Biochemist: The target is a branched-chain amino acid transport system permease protein from Hyphomicrobiales, possibly just one domain of it, and the binder is a nanobody.

Target sequence: MLPLEYDRSEDRDIIVRDRFDGFRREYLRTLVNPEVIEEHRQSALGQHSEKLERLLIYFRQRPLEQRYAVRAIEPFRRYQVVRLSGRRGVPPRLVDGAIYTSANDARHGLFLRCIRDLLET

Starting nanobody: EVQLVESGGGLVQAGGSLRLSCAASGFTSSFLLSGWYRQAPGKQRVVVASIFDNGNTLYANSVKGRFTISRDNAKNTVYLQMNSLKPEDTAVYYCARTQFRSRLYITSWGQGTQVTVSS

Computed backbone of the complex, before any changes:
Amino acid sequence: MLPLEYDRSEDRDIIVRDRFDGFRREYLRTLVNPEVIEEHRQSALGQHSEKLERLLIYFRQRPLEQRYAVRAIEPFRRYQVVRLSGRRGVPPRLVDGAIYTSANDARHGLFLRCIRDLLET
Amino acid sequence: EVQLVESGGGLVQAGGSLRLSCAASGFTSSFLLSGWYRQAPGKQRVVVASIFDNGNTLYANSVKGRFTISRDNAKNTVYLQMNSLKPEDTAVYYCARTQFRSRLYITSWGQGTQVTVSS
Repeated sequence: MLPLEYDRSEDRDIIVRDRFDGFRREYLRTLVNPEVIEEHRQSALGQHSEKLERLLIYFRQRPLEQRYAVRAIEPFRRYQVVRLSGRRGVPPRLVDGAIYTSANDARHGLFLRCIRDLLET
Repeated sequence: EVQLVESGGGLVQAGGSLRLSCAASGFTSSFLLSGWYRQAPGKQRVVVASIFDNGNTLYANSVKGRFTISRDNAKNTVYLQMNSLKPEDTAVYYCARTQFRSRLYITSWGQGTQVTVSS
């Protein structure tokens, strides 16, 4: 049950959606479209639309075993996207064998993996 | 290197249909994401449909319900079925496909195919 005290700076729709991860994921899927993906491709670190920012925040807040990370093989030249295990002593695993030649491409590749996972059941 | 060739464009009356194809040749591996973009005269290129390697599809609101993206992995081809075409769909349509090759993450683009929808 939500607190009886209302803070008008908090959106009731946001509070309701944060109570259940299933509701939140279902809502976030409605934000995914080709334009949001292209926006991220063009400006992975720029100022983002609200739709893209909500997706990025959700991915950043996932439990460790559900996260991807960028790993530099050769700083400034070669990067990989890895999946974190979330378990002590278990190393990250390589997702796809891809080598990215810039950190921005790696960030976009990471984002694509997060979107792909969000869209799956 | 991967080469993408679009085909299936042309002139069609409003309400009509076209099917675009994007065939990949050369050194190909699994594509992570494939998409169709379009560029109308005097406007910037925008994405209209995308398909992930797992089959999930996404559409721009302007084409949802009218366009269908699909793929044939055996032929290394991605399709765009365009129904209920409108004059505002007139554009050069481009295929883009993102893949990795051994050690490199690459996005490849086709040369484009013209679609003209007359009223």

Where is the site?

Structural biologist: It spans helical surfaces around target residues P34 to R41 and D105 to E120, plus neighbouring loops, notably D96 to T101. Numbering is sequential along each chain, without an antibody scheme. All structures and binding outcomes here are predictions from a modelled interface, not measurements. Each mutant is compared with the parent, the best design so far.

Biochemist: What does Y105V do in the nanobody's CDR3?

Structural biologist: It makes binding far less likely, by the model. The tyrosine lies against target Y100, and its backbone hydrogen-bonds to that of target I99. With valine, the nanobody cannot be placed reliably, which suggests that a short, branched side chain supports this pairing poorly.

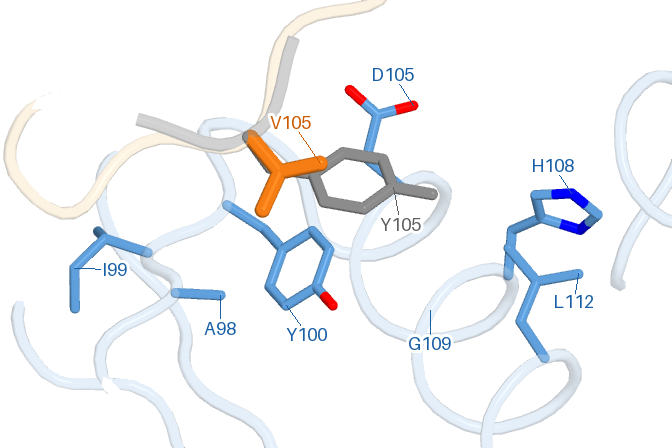
Y105V, with the old side chain gray, the new one orange and target residues blue, including I99, Y100 and D105. Here and below, any dashes link polar atoms that lie close in one sampled model; the text counts only contacts that most of the models share.

Biochemist: And N54T, in CDR2?

Structural biologist: The modelled interaction gets stronger, and this becomes the parent. Like asparagine, threonine touches target R116 and hydrogen-bonds to target E120, but it also nestles against E120. That snugger fit may outweigh the contact lost between binder L58 and target L119.

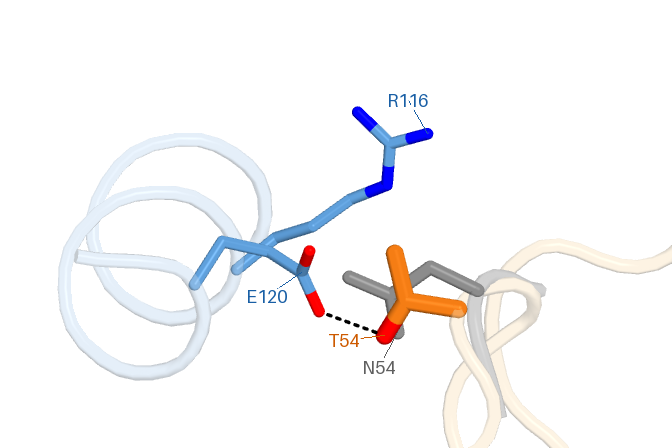
N54T beside target R116 and E120.

Biochemist: How about S102N/L104K in CDR3?

Structural biologist: This mutant is much less likely to bind, by the model. Neither residue at 102 has a steady partner, while lysine at 104 only grazes target I99, which leucine covers. Binder Y105 loses its backbone bond to I99, and binder L32 and L33 leave target L112, despite new contacts around target D96. A charge beside hydrophobic I99 is a plausible cause, but the changes are not separated.

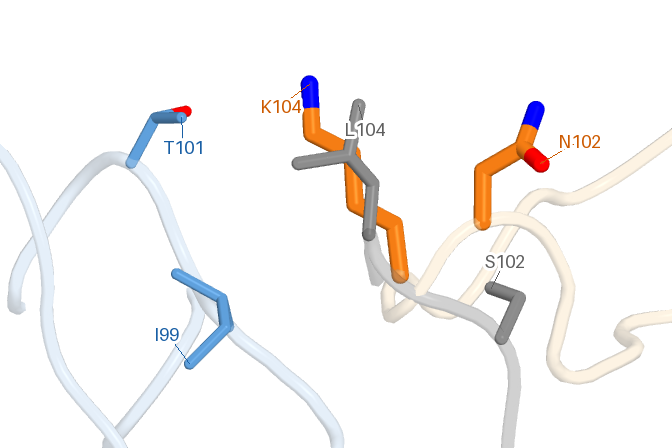
S102N/L104K with target I99 and T101.

Biochemist: What happens with L58V/Y105I?

Structural biologist: The modelled interaction gets far weaker, and no trustworthy pose emerges. In the parent, CDR2's L58 rests on target V32, N33 and P34, while Y105 meets target I99, Y100 and D105. Both replacements are hydrophobic but branch near the backbone, so shape may be the trouble at either position.

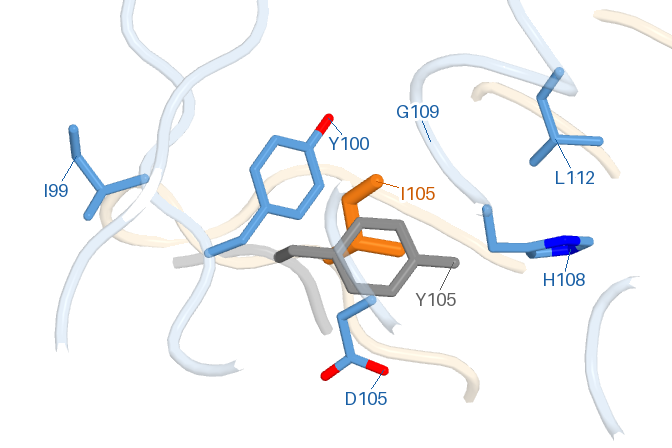
Y105I among target I99, Y100, D105 and H108.

Biochemist: What about N56K in CDR2?

Structural biologist: Predicted binding is essentially unchanged, so the parent stays. Lysine keeps the contact with target L119 but drops asparagine's hydrogen bond to target E120, forming no salt bridge in its place. Framework V47 picks up target E35, perhaps compensating.

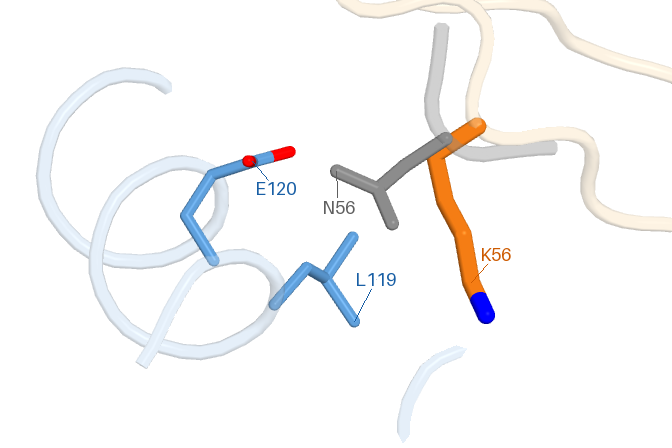
N56K near target L119 and E120.

Biochemist: And Y105M?

Structural biologist: Binding is less likely, by the model. Methionine still reaches target Y100 and D105 and adds G109, but the backbone bond to target I99 disappears. The setback is smaller than with valine, so a long, flexible chain seems to be a partial substitute for the ring.

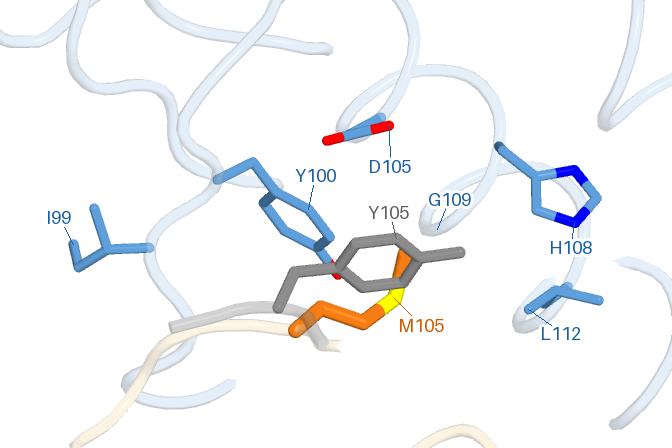
Y105M with target I99, Y100, D105 and G109.

Biochemist: What does T98E do in CDR3?

Structural biologist: It strengthens the modelled interaction and is carried forward with N54T. Threonine has no consistent partner, whereas glutamate hydrogen-bonds to target H108. The longer side chain apparently spans a gap that threonine cannot.

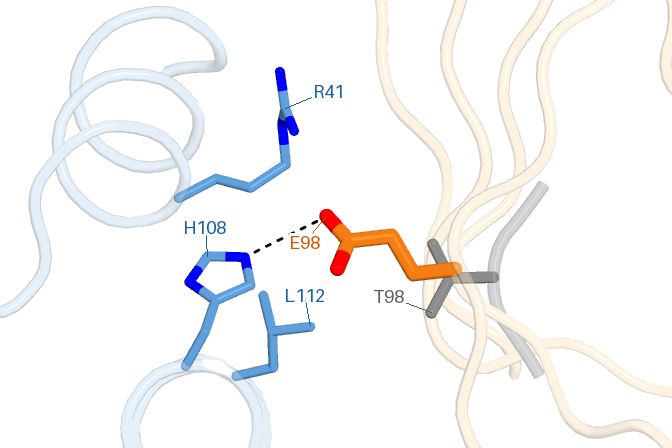
T98E with target R41, H108 and L112.

Biochemist: How does L32D/T107N fare, in CDR1 and CDR3?

Structural biologist: It is more likely to bind, by the model, and becomes the parent. Aspartate gives up leucine's contacts with target L112 and R116, and N107 just brushes target R41, where threonine has no steady contact. The gains lie elsewhere. Binder E98 trades target H108 for a salt bridge with R41. Binder F100 leaves target A98, gains a backbone hydrogen bond to target Y100 and settles against L112, which binder F52 releases. The benefit may come from this rearrangement, and neither change can take sole credit.

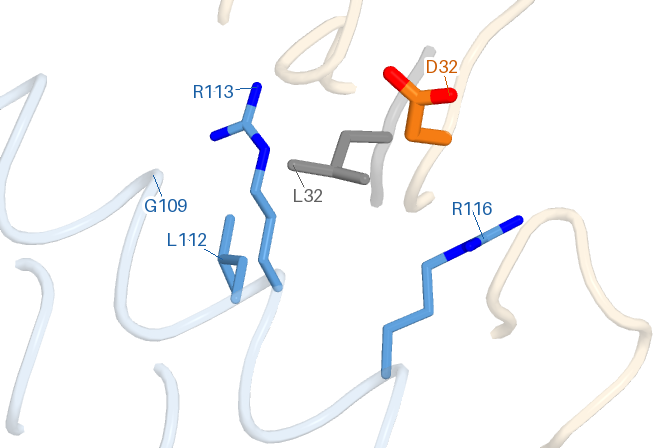
L32D with target G109, L112, R113 and R116.

Biochemist: What about L58T/S102D?

Structural biologist: The modelled interaction becomes much weaker. Threonine retains leucine's contacts with target V32, N33 and P34, while aspartate loses serine's faint touch on target G97 and A98. Binder E98 loses its salt bridge, and binder F100 slips from target Y100 and L112 back to A98. Undoing that CDR3 arrangement could explain the result, whichever change causes it.

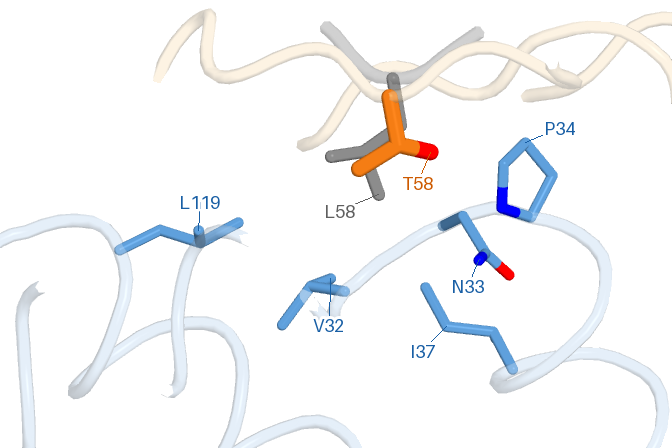
L58T beside target V32, N33 and P34.

Biochemist: And F52Y, adding a hydroxyl in CDR2?

Structural biologist: By the model, binding becomes far less likely. Phenylalanine sits among target I37, I115, R116 and L119. Tyrosine hydrogen-bonds to the backbone of target L112 but loses I37, and CDR3 loses contacts with target R113 and R116. This largely hydrophobic patch seems to accommodate the hydroxyl poorly, even with a partner for it.

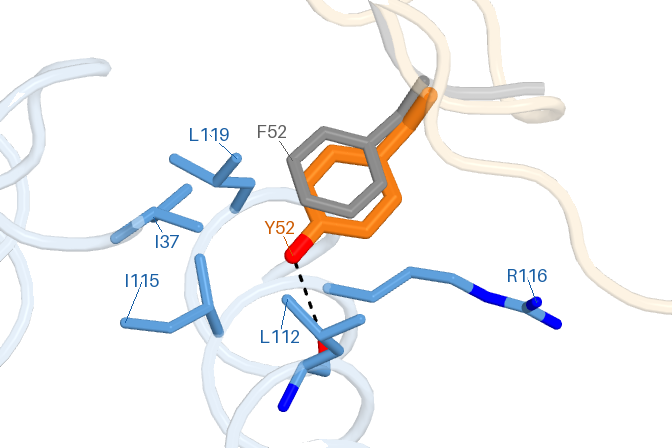
F52Y among target I37, L112, I115, R116 and L119.

Biochemist: What comes of T54Q/S102T?

Structural biologist: A much weaker modelled interaction. Glutamine hydrogen-bonds to target R116 but gives up threonine's contact with target E120, and binder N56 loses E120 too. T102 turns serine's glancing contact into a backbone bond with target A98, while binder R103 loses its own with target G97. The new bonds apparently fail to repay those displaced, though either change could be responsible.

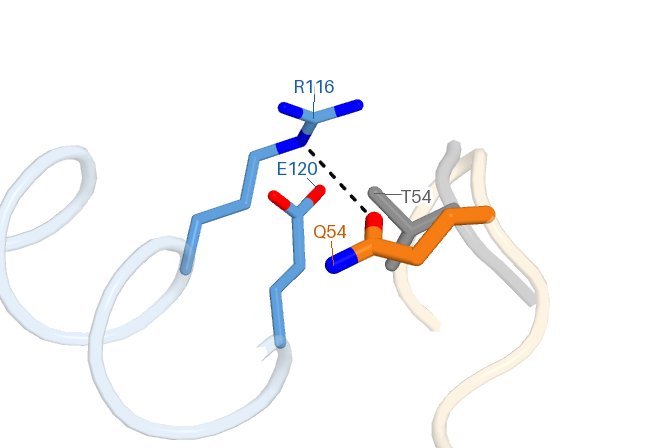
T54Q next to target R116 and E120.

Biochemist: How about S50V in CDR2?

Structural biologist: That mutant is far less likely to bind, by the model. Valine presses against target P34, which serine hardly reaches, so the local contacts don't explain the loss. In CDR3, a backbone bond from S102 to target A98 replaces the one from R103 to target G97, hinting that the added bulk shifts the nanobody.

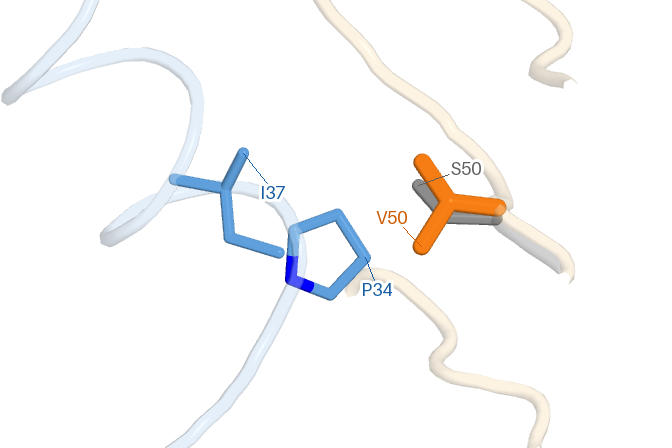
S50V near target P34 and I37.

Biochemist: And L58N?

Structural biologist: The modelled interaction weakens sharply, leaving no dependable placement. Asparagine is close to leucine in size but polar, so it probably cannot replace the hydrophobic cover over target V32, N33 and P34. This change alone shows that position 58 matters to the prediction.

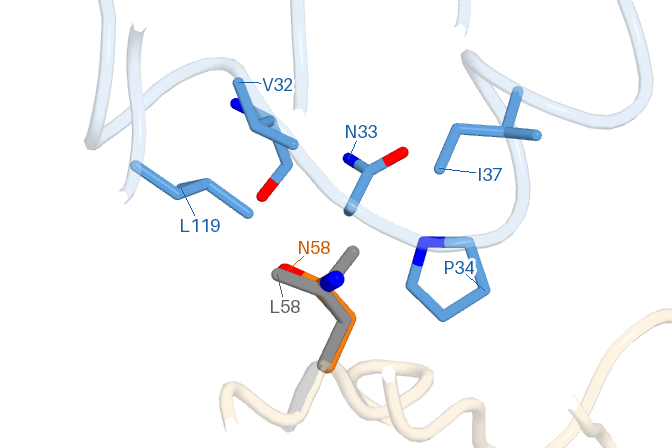
L58N laid onto the parent's pose, with target V32, N33 and P34.

Biochemist: What does F100T do in CDR3?

Structural biologist: It leaves the nanobody much less likely to bind, by the model. Phenylalanine lies against target L112 and R113, with backbone hydrogen bonds to target Y100 and R113. Threonine only touches Y100, and neighbouring binder R101 and R103 lose contacts too. The large ring may brace the whole loop.

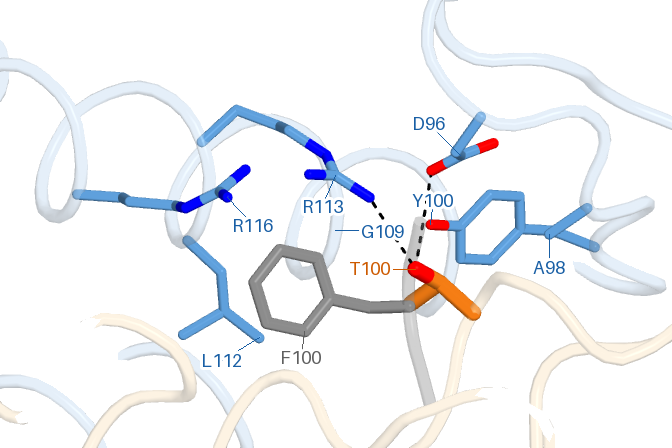
F100T with target Y100, L112 and R113.

Biochemist: What about R103T, in the same loop?

Structural biologist: The modelled interaction is far weaker. Arginine pairs its backbone with target G97 and I99, while threonine keeps only I99. Since these are main-chain bonds, the side chain presumably acts indirectly, through the loop's shape.

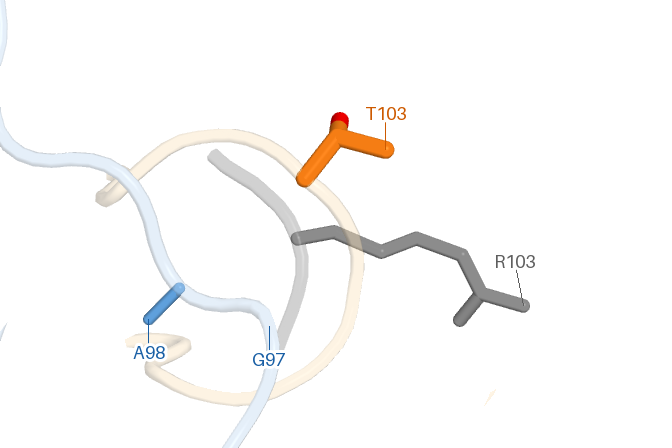
R103T beside target G97 and A98.

Biochemist: And nearby R101Y?

Structural biologist: Binding is much less likely, by the model. Arginine lies against target R116, so replacing it removes a close pairing of like charges. But tyrosine finds no steady partner, and binder F100 loses its backbone bonds and its contact with target L112, while binder F31 moves against L112 and R116. R101 may help position CDR3 despite its charge.

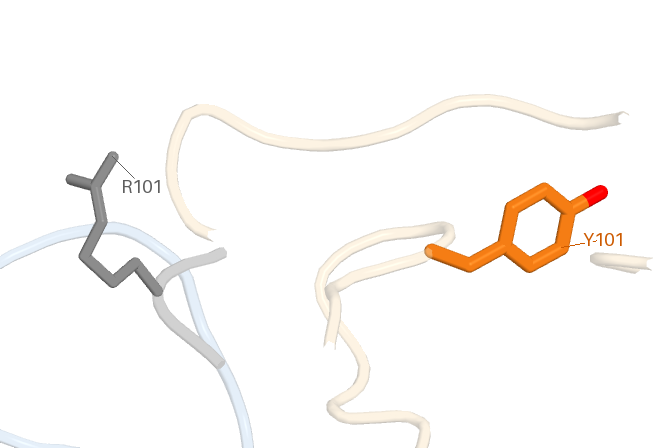
R101Y, with the parent laid onto the mutant's pose and no target residue near enough to draw.

Biochemist: Which design comes out best overall?

Structural biologist: The one carrying L32D/N54T/T98E/T107N. By the model, it is far more likely to bind than the start, and its interface is predicted with confidence.

Its sequence: EVQLVESGGGLVQAGGSLRLSCAASGFTSSFDLSGWYRQAPGKQRVVVASIFDTGNTLYANSVKGRFTISRDNAKNTVYLQMNSLKPEDTAVYYCAREQFRSRLYINSWGQGTQVTVSS

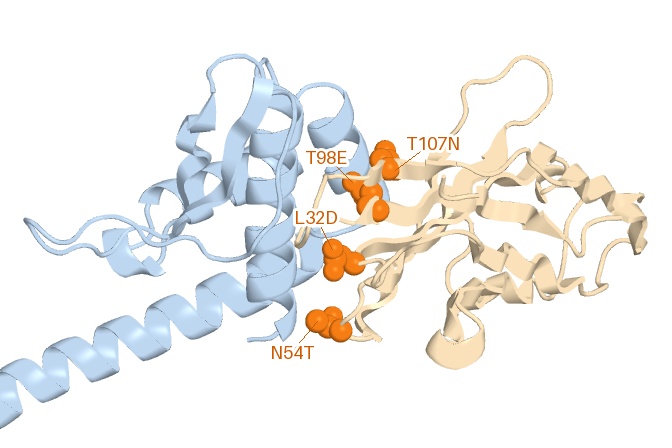
The final complex, with the target pale blue, the binder pale orange and the side chains of L32D/N54T/T98E/T107N as orange spheres.

Biochemist: So what does this target want from a binder?

Structural biologist: The predictions favor well-fitted hydrophobic side chains: binder F52 among target I37, I115 and L119, L58 over target V32 to P34, and F100 against target L112 and R113. They also favor a CDR3 that pairs its backbone with the target's G97 to Y100 loop, with arginine at 101 and 103, leucine at 104 and tyrosine at 105.

Around these, they favor polar partners for the target's charges: glutamate at 98 for R41, aspartate at 53 for R116 and compact threonine at 54 beside E120. Framework Y37 also hydrogen-bonds to target E38, although neither it nor D53 is varied here. Position 56 accepts asparagine or lysine.

The predictions argue against adding polarity at 52 or 58, bulk at 50, or short, branched side chains at 100, 103 and 105. A new local contact is also a poor guide on its own, since several mutants gain one while disturbing CDR3 and are predicted to bind much more weakly.